Reshaping a minibinder against NADPH-dependent 7-cyano-7-deazaguanine reductase

A tyrosine, with its broad ring and polar tip, stands out from a helix of this bacterial NADPH-dependent 7-cyano-7-deazaguanine reductase. It lies in a mostly helical site faced by a 76-residue minibinder. All structures and binding effects here come from computation rather than measurement.

Target: MLKAEAFPAPEVTEVTLHATEFTSICPRTGQPDFGSVVIRYRPRRRCLESKALKYYLWSFRNEGAFCESLAARIADDIVFAVNPEWVRVEVHQNIRGGIAIVAAAERGKPQR

Starting binder: SEEEEEEEEVEKIEEEIMKYLMKVQAKDVSEKELEEIIKVAERAIKEAERFYPIALLAIGLLRVAKRKLRELKKQQ

Structure prediction before any mutation:
């Protein structure tokens, strides 16, 4: 069933995953924050499996955390789980009160 | 064969983690249940090379279970 959740990396330069339905709890108000997560990485030996990633991201839905903390935690967890050459995680929170927030965390050194 | 037995054990742990992903969020989850969930998640994380298809899920599960256990203990 899930034994192929992370599979051997094909020879690719970069993989992008866009999770369009990401929810957490605002620590200030206790209300849900809605947004998205964009993950870009270069696989070394293992790729992120989309079903596992979906459930992992869903686990944050009742977590009180700021966007900045979420980006960093997700990046660190991905490094541990699949050990990519590099990863960039962006957490986008939808507009509220006239402000939209994007927080990014990078691990490793992407080539430009 | 040994590979078939290892695959069966991995599948069993994966099914257990998927079941716990639902249970950990239940309002009536008990302290004992949370401790069991933590034990399974920690094993999958510690043996991530063996269980790597599920390791990311186990990290999420562990985080939620530990948070809920702390919340239950504060109410005592």
């Amino acid at each position: 069933m899930l034994k192929a959740e992370a599979f051997p990396a094909p020879e690719v330069t970069e993989v992008t995953l866009h999770a369009t339905e990401f929810t957490s709890i605002c620590p200030r108000t206790g209300q849900p924050d809605f947004g998205s997560v964009v993950i870009r990485y270069r696989p070394r030996r293992r790729c992120l499996e989309s079903k596992a990633l979906k459930y992992y991201l869903w686990s944050f839905r009742n977590e009180g955390a700021f966007c900045e903390s979420l980006a960093a935690r997700i990046a660190d967890d991905i490094v541990f789980a699949v050990n990519p050459e590099w990863v960039r995680v962006e957490v986008h929170q939808n507009i509220r009160g006239g402000i939209a927030i994007v927080a990014a965390a990078e691990r490793g050194k992407p080539q430009r | 064969s040994e590979e078939e037995e290892e695959e069966e054990e991995v599948e069993k742990i994966e099914e257990e983690i998927m079941k716990y992903l639902m249970k950990v969020q239940a309002k009536d989850v008990s302290e004992k249940e949370l401790e069991e969930i933590i034990k399974v998640a920690e094993r999958a994380i510690k043996e991530a090379e063996r269980f790597y298809p599920i390791a990311l899920l186990a990290i999420g599960l562990l985080r939620v279970a530990k948070r809920k256990l702390r919340e239950l203990k504060k109410q005592q």

Substitutions are always in the binder, and three-letter names denote target residues unless marked otherwise. Each mutant is compared with the parent sequence, the best design so far.

The first mutant changes isoleucine 54 to leucine, glycine 60 to leucine and arginine 67 to methionine, all in the third helix. The isoleucine has no steady contact, the glycine grazes Tyr56 and Ser59, and the arginine pairs with Glu63. The set is predicted to be severely damaging. No reliable complex emerges, perhaps through crowding at position 60 or loss of the salt bridge.

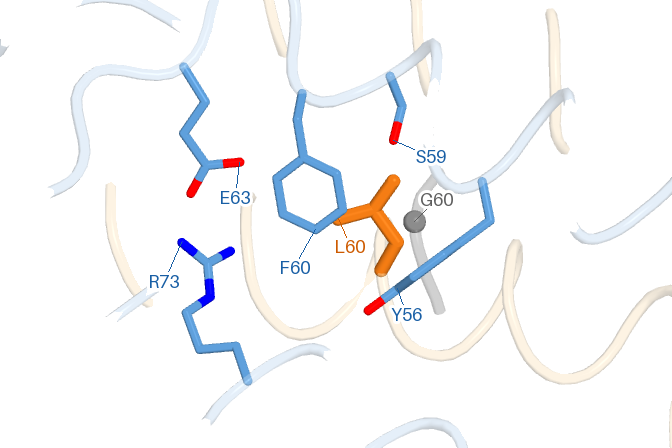
Glycine 60 to leucine near Tyr56 and Ser59, with the old side chain gray, the new one orange and target residues blue. These views use one predicted model apiece and draw its polar contacts as dashes; the discussion ignores those that don't recur across predictions.

Next come glutamate 14 to valine, methionine 18 to leucine and glycine 60 to glutamine. The first-helix glutamate skims Leu2, and the methionine lies against Tyr55. This mutant scores far below the parent sequence and finds no dependable placement. Both replacements of the glycine add bulk, suggesting little room there, though neither is tested alone.

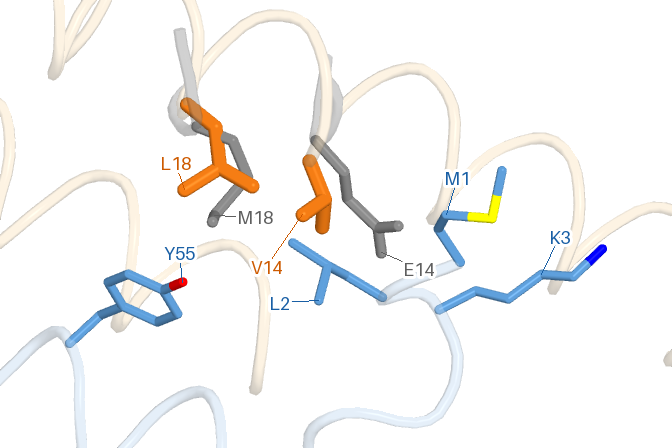
Methionine 18 to leucine and glutamate 14 to valine, overlaid on the parent's pose near Leu2 and Tyr55.

Methionine 22 to glutamate alters a residue without steady contacts, while glutamate 49 to aspartate shortens the salt-bridge partner of Arg46. The pair is predicted to be advantageous and enters the parent sequence. The aspartate keeps the bridge and adds a backbone hydrogen bond to Arg46, possibly by sitting closer. Position 22 still makes no lasting contact.

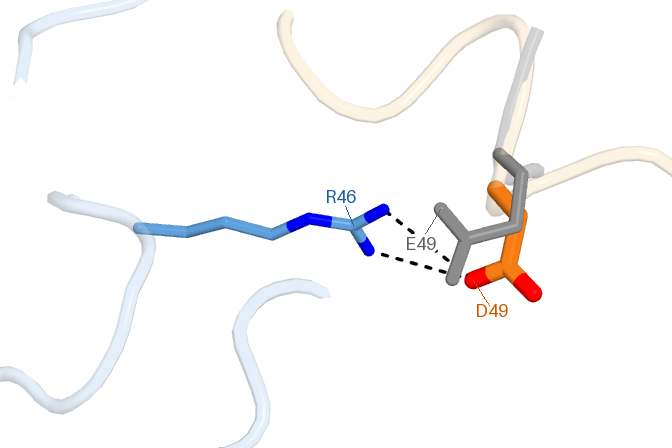
Glutamate 49 to aspartate beside Arg46.

Glutamate 11 to glycine, leucine 21 to asparagine and valine 64 to isoleucine follow. The glutamate is free of the target, the leucine meets Tyr55, and the valine meets Ser59. By the model, this mutant is much less likely to bind. Both contacts persist, but asparagine may suit the aromatic ring poorly, and glycine may loosen the first helix.

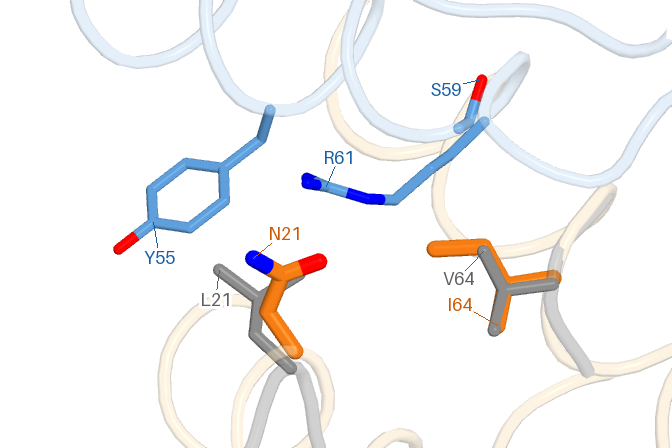
Valine 64 to isoleucine and leucine 21 to asparagine near Tyr55 and Ser59.

Methionine 18 to isoleucine affects a residue now lacking steady contacts, and leucine 56 to proline one nestled against Tyr56, Asp77 and Ala81. Together they are predicted to diminish binding sharply. The model cannot place the binder with confidence, leaving the responsible substitution unclear.

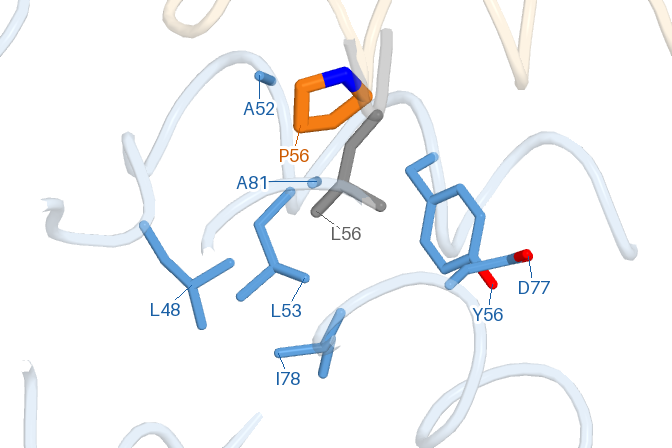
Leucine 56 to proline, overlaid on the parent's pose near Tyr56, Asp77 and Ala81.

Glutamate 11 to alanine accompanies arginine 67 to lysine. Only the arginine engages the target, bonding to the Asn62 backbone and pairing with Glu63. The mutant scores far lower. Lysine only brushes this loop, suggesting that positive charge cannot replace arginine's reach and hydrogen bonding, although the other substitution may contribute.

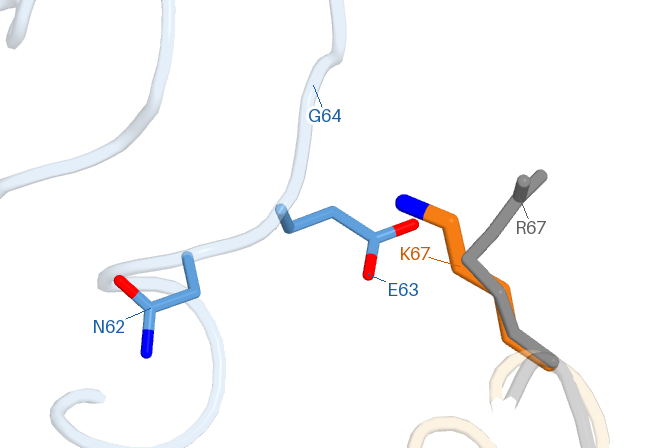
Arginine 67 to lysine near Asn62 and Glu63, with the parent overlaid on the new pose.

Glutamate 6 to leucine changes a position clear of the target, and leucine 57 to alanine trims one touching Ala52 and Tyr55. The pair is predicted to be tolerated, with no gain to carry forward. Alanine retains only Ala52, but the binder's Met18 now meets Tyr55, perhaps compensating. The new leucine finds no partner.

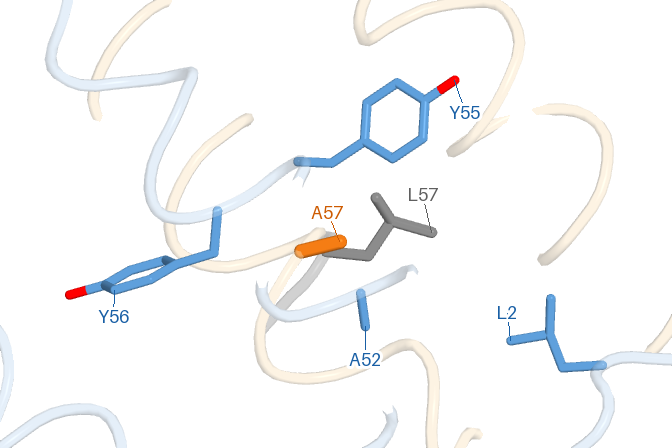
Leucine 57 to alanine near Ala52 and Tyr55.

Glutamate 14 to leucine comes with tyrosine 52 to glycine. The glutamate rests on Met1, and the tyrosine on Arg46 and Val82. The mutant scores about level with the parent sequence, which stays. Leucine makes no steady contact, glycine scarcely reaches the target, and the Arg46 salt bridge disappears, so both ring and bridge appear dispensable here.

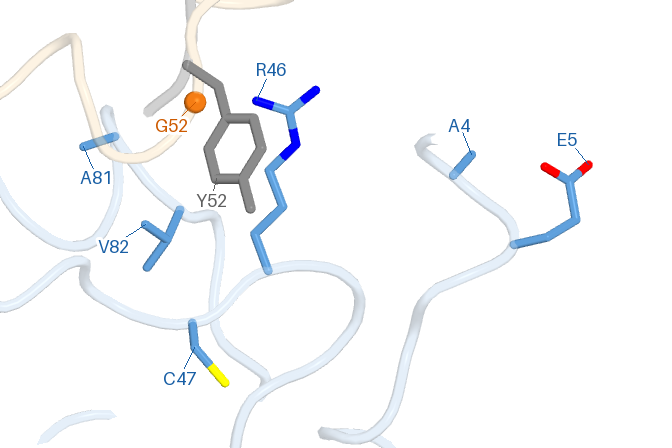
Tyrosine 52 to glycine near Arg46 and Val82.

Glutamine 25 to valine replaces a neighbor of Trp58, while leucine 56 to tryptophan enlarges the residue among Tyr56, Asp77 and Ala81. The predicted damage is large, and no convincing complex forms. Tryptophan may overfill this hollow, or valine may be too short for Trp58.

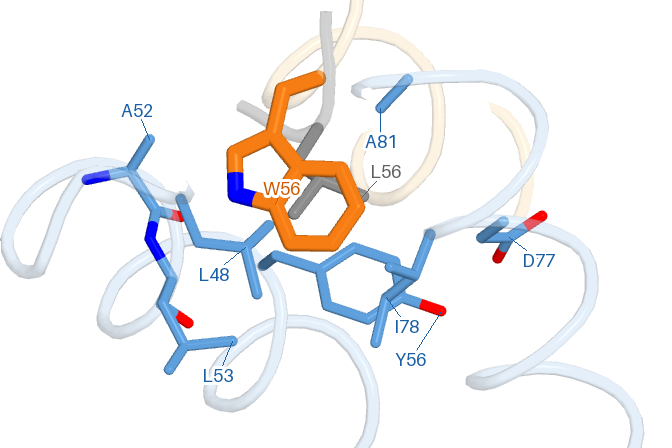
Leucine 56 to tryptophan among Tyr56, Asp77 and Ala81.

Leucine 56 to proline is now paired with leucine 57 to alanine. These adjacent leucines cover the hollow and the Ala52 and Tyr55 surface. Binding is predicted to fall steeply. Proline retains Tyr56 and Ala81, but alanine hardly touches anything, so shrinking both may remove too much packing.

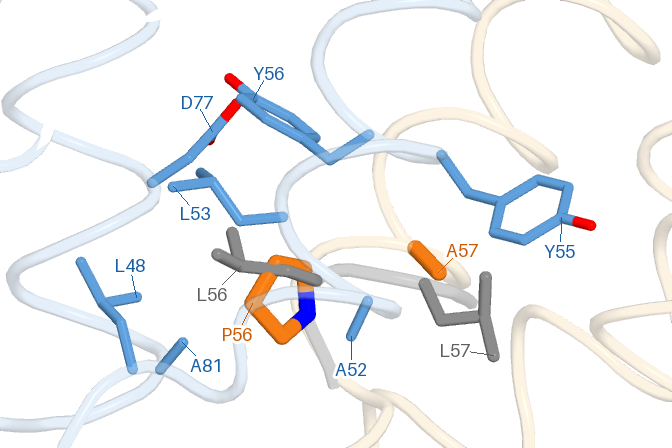
Leucine 56 to proline and leucine 57 to alanine near Tyr55, Tyr56 and Ala81.

Tyrosine 52 to isoleucine alters the contact with Arg46 and Val82, and alanine 55 to tyrosine enlarges a residue against Ala81. This mutant scores below the parent sequence. Isoleucine makes only glancing contact. The new tyrosine reaches Phe80, but the binder's Ile45 and Ile59 lose that ring, suggesting that it displaces useful packing.

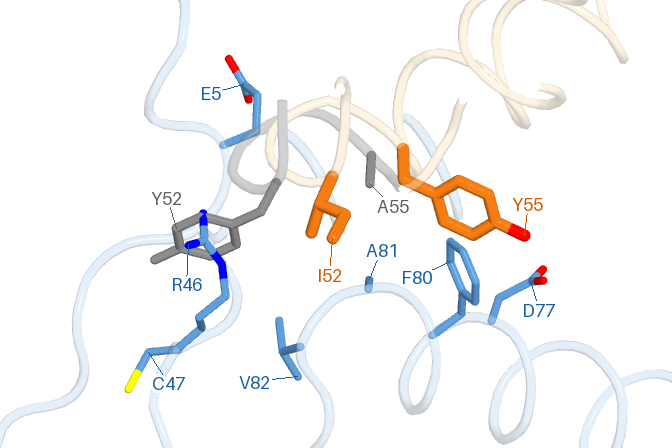
Tyrosine 52 to isoleucine and alanine 55 to tyrosine near Arg46, Phe80 and Ala81.

Another mutant combines valine 24 to lysine, aspartate 49 to tyrosine and leucine 61 to glutamine. The valine and leucine fringe Tyr55, while the aspartate holds Arg46. The model finds it far less likely to bind and gives no trustworthy arrangement. Polar replacements may disturb the binder's hydrophobic packing, and tyrosine may fit poorly beside Arg46.

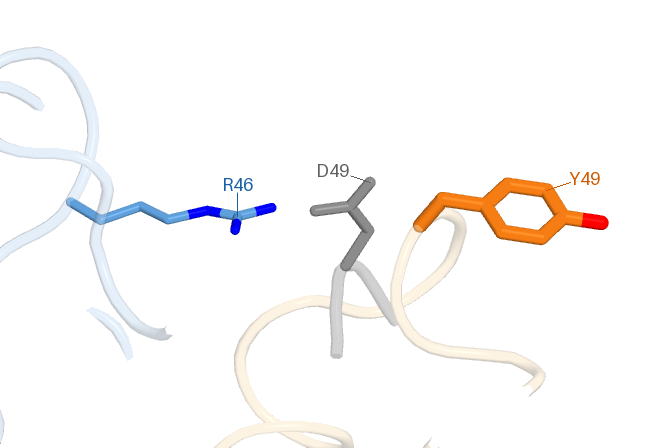
Aspartate 49 to tyrosine, overlaid on the parent's pose beside Arg46.

Leucine 21 to methionine and leucine 57 to isoleucine vary residues on Tyr55. With them, arginine 63 to alanine removes a side chain that bonds to Ser59 and Asp77 but approaches the like-charged Arg73. Predicted binding is essentially unchanged, and the parent sequence stands. Both hydrophobic replacements keep Tyr55, and methionine adds Ser59. Alanine makes little contact, so relief of repulsion may offset the lost bonds.

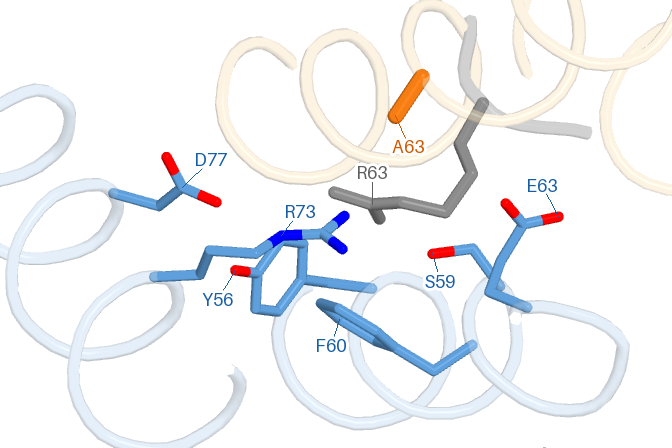
Arginine 63 to alanine near Ser59, Arg73 and Asp77.

Glutamate 14 to leucine and tyrosine 52 to glycine return, again giving up contacts with Met1, Arg46 and Val82, alongside alanine 26 to leucine at a position without steady contact. The trio is predicted to boost binding and becomes the parent sequence. The binder shifts, bringing its Leu26 and Leu21 onto Trp58 and its Leu14 onto Ala52. Since the other two substitutions were neutral together, leucine 26 makes the difference in this background, probably by covering the tryptophan ring.

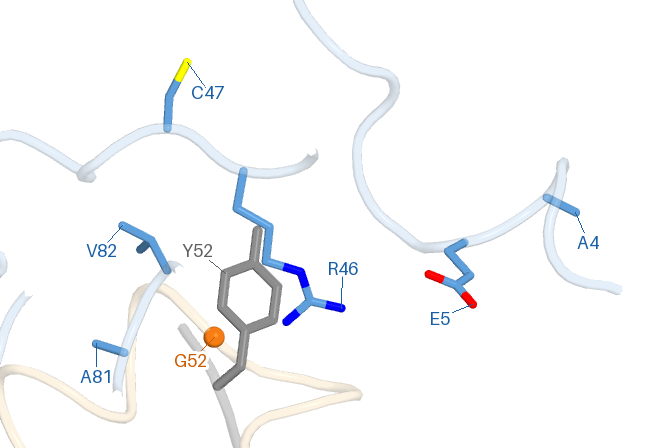
Tyrosine 52 to glycine near Arg46, Ala81 and Val82.

Glutamate 6 to leucine is now combined with leucine 56 to proline. The glutamate has no steady partner, while the leucine contacts Leu53, Tyr56, Asp77, Ile78 and Ala81. The mutant scores above the parent sequence and replaces it. The new leucine meets Glu5 and Ala6, the binder's Val10 gains Phe7, and proline fits against Leu48, Tyr56 and Ala81. Both substitutions appeared earlier without benefit, so their value likely depends on the shifted pose or on each other.

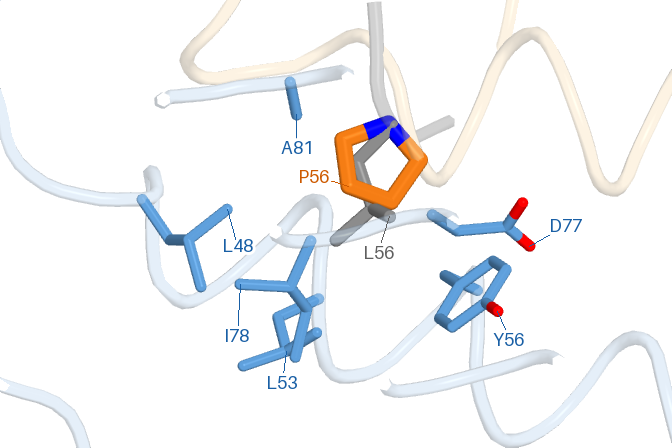
Leucine 56 to proline among Leu48, Tyr56 and Ala81.

Leucine 6 to valine, methionine 18 to phenylalanine and leucine 21 to alanine all lie in the first helix. The old residues touch, respectively, Glu5 and Ala6; Lys51 and Tyr55; and Tyr55, Trp58 and Ser59. The set is predicted to be highly damaging. Phenylalanine gains neighbors, but valine loses its contacts and alanine keeps only Tyr55, suggesting that one larger ring cannot replace packing spread along the helix.

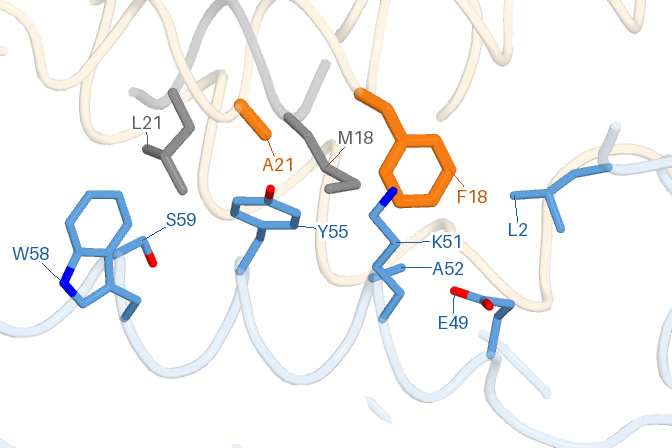
Methionine 18 to phenylalanine and leucine 21 to alanine near Lys51, Tyr55 and Trp58.

Leucine 26 to tyrosine joins isoleucine 54 to tryptophan and proline 56 to valine. The leucine covers Trp58, the isoleucine meets Glu49 and Ala52, and the proline occupies the hollow. This mutant scores far below the parent sequence. Tyrosine hydrogen-bonds to Trp58 and tryptophan adds Lys51, but valine loses Leu48 and Ala81, and the binder's Leu6 leaves the target. The added bulk may unseat the interface.

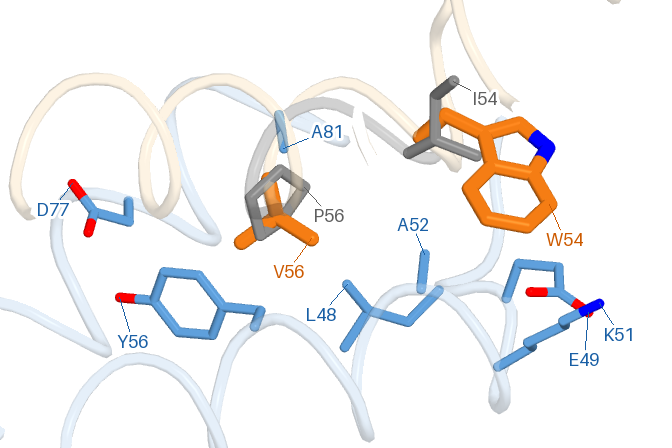
Proline 56 to valine and isoleucine 54 to tryptophan near Leu48, Ala52 and Ala81.

The best design therefore carries binder residues Leu6, Leu14, Glu22, Leu26, Asp49, Gly52 and Pro56. It scores far above the start, with a confidently modelled interface in which its Glu22 now hydrogen-bonds to Tyr55.

Final binder: SEEEELEEEVEKILEEIMKYLEKVQLKDVSEKELEEIIKVAERAIKEADRFGPIAPLAIGLLRVAKRKLRELKKQQ

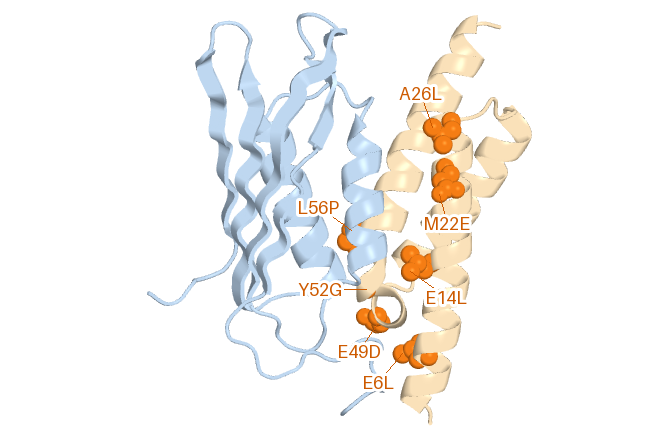
The final complex, with the target pale blue, the binder pale orange and the changed side chains as orange spheres.

The predictions favor flexible hydrophobic side chains at binder positions 18, 21, 26 and 57 over Tyr55 and Trp58, with leucines at 6 and 14 extending the contact. Near Ala81 and Phe80, they favor alanine at 55 and isoleucines at 45 and 59. The hollow at 56 takes leucine, or proline in the final setting. At the polar edges, aspartate 49 suits Arg46 and arginine 67 suits Glu63, while positions 52 and 63 can accept small residues.

The predictions argue against bulk at 60, large aromatics at 54 through 56, a small or polar residue at 21, and shrinking 56 and 57 together. Because these substitutions came in groups, each preference remains an inference.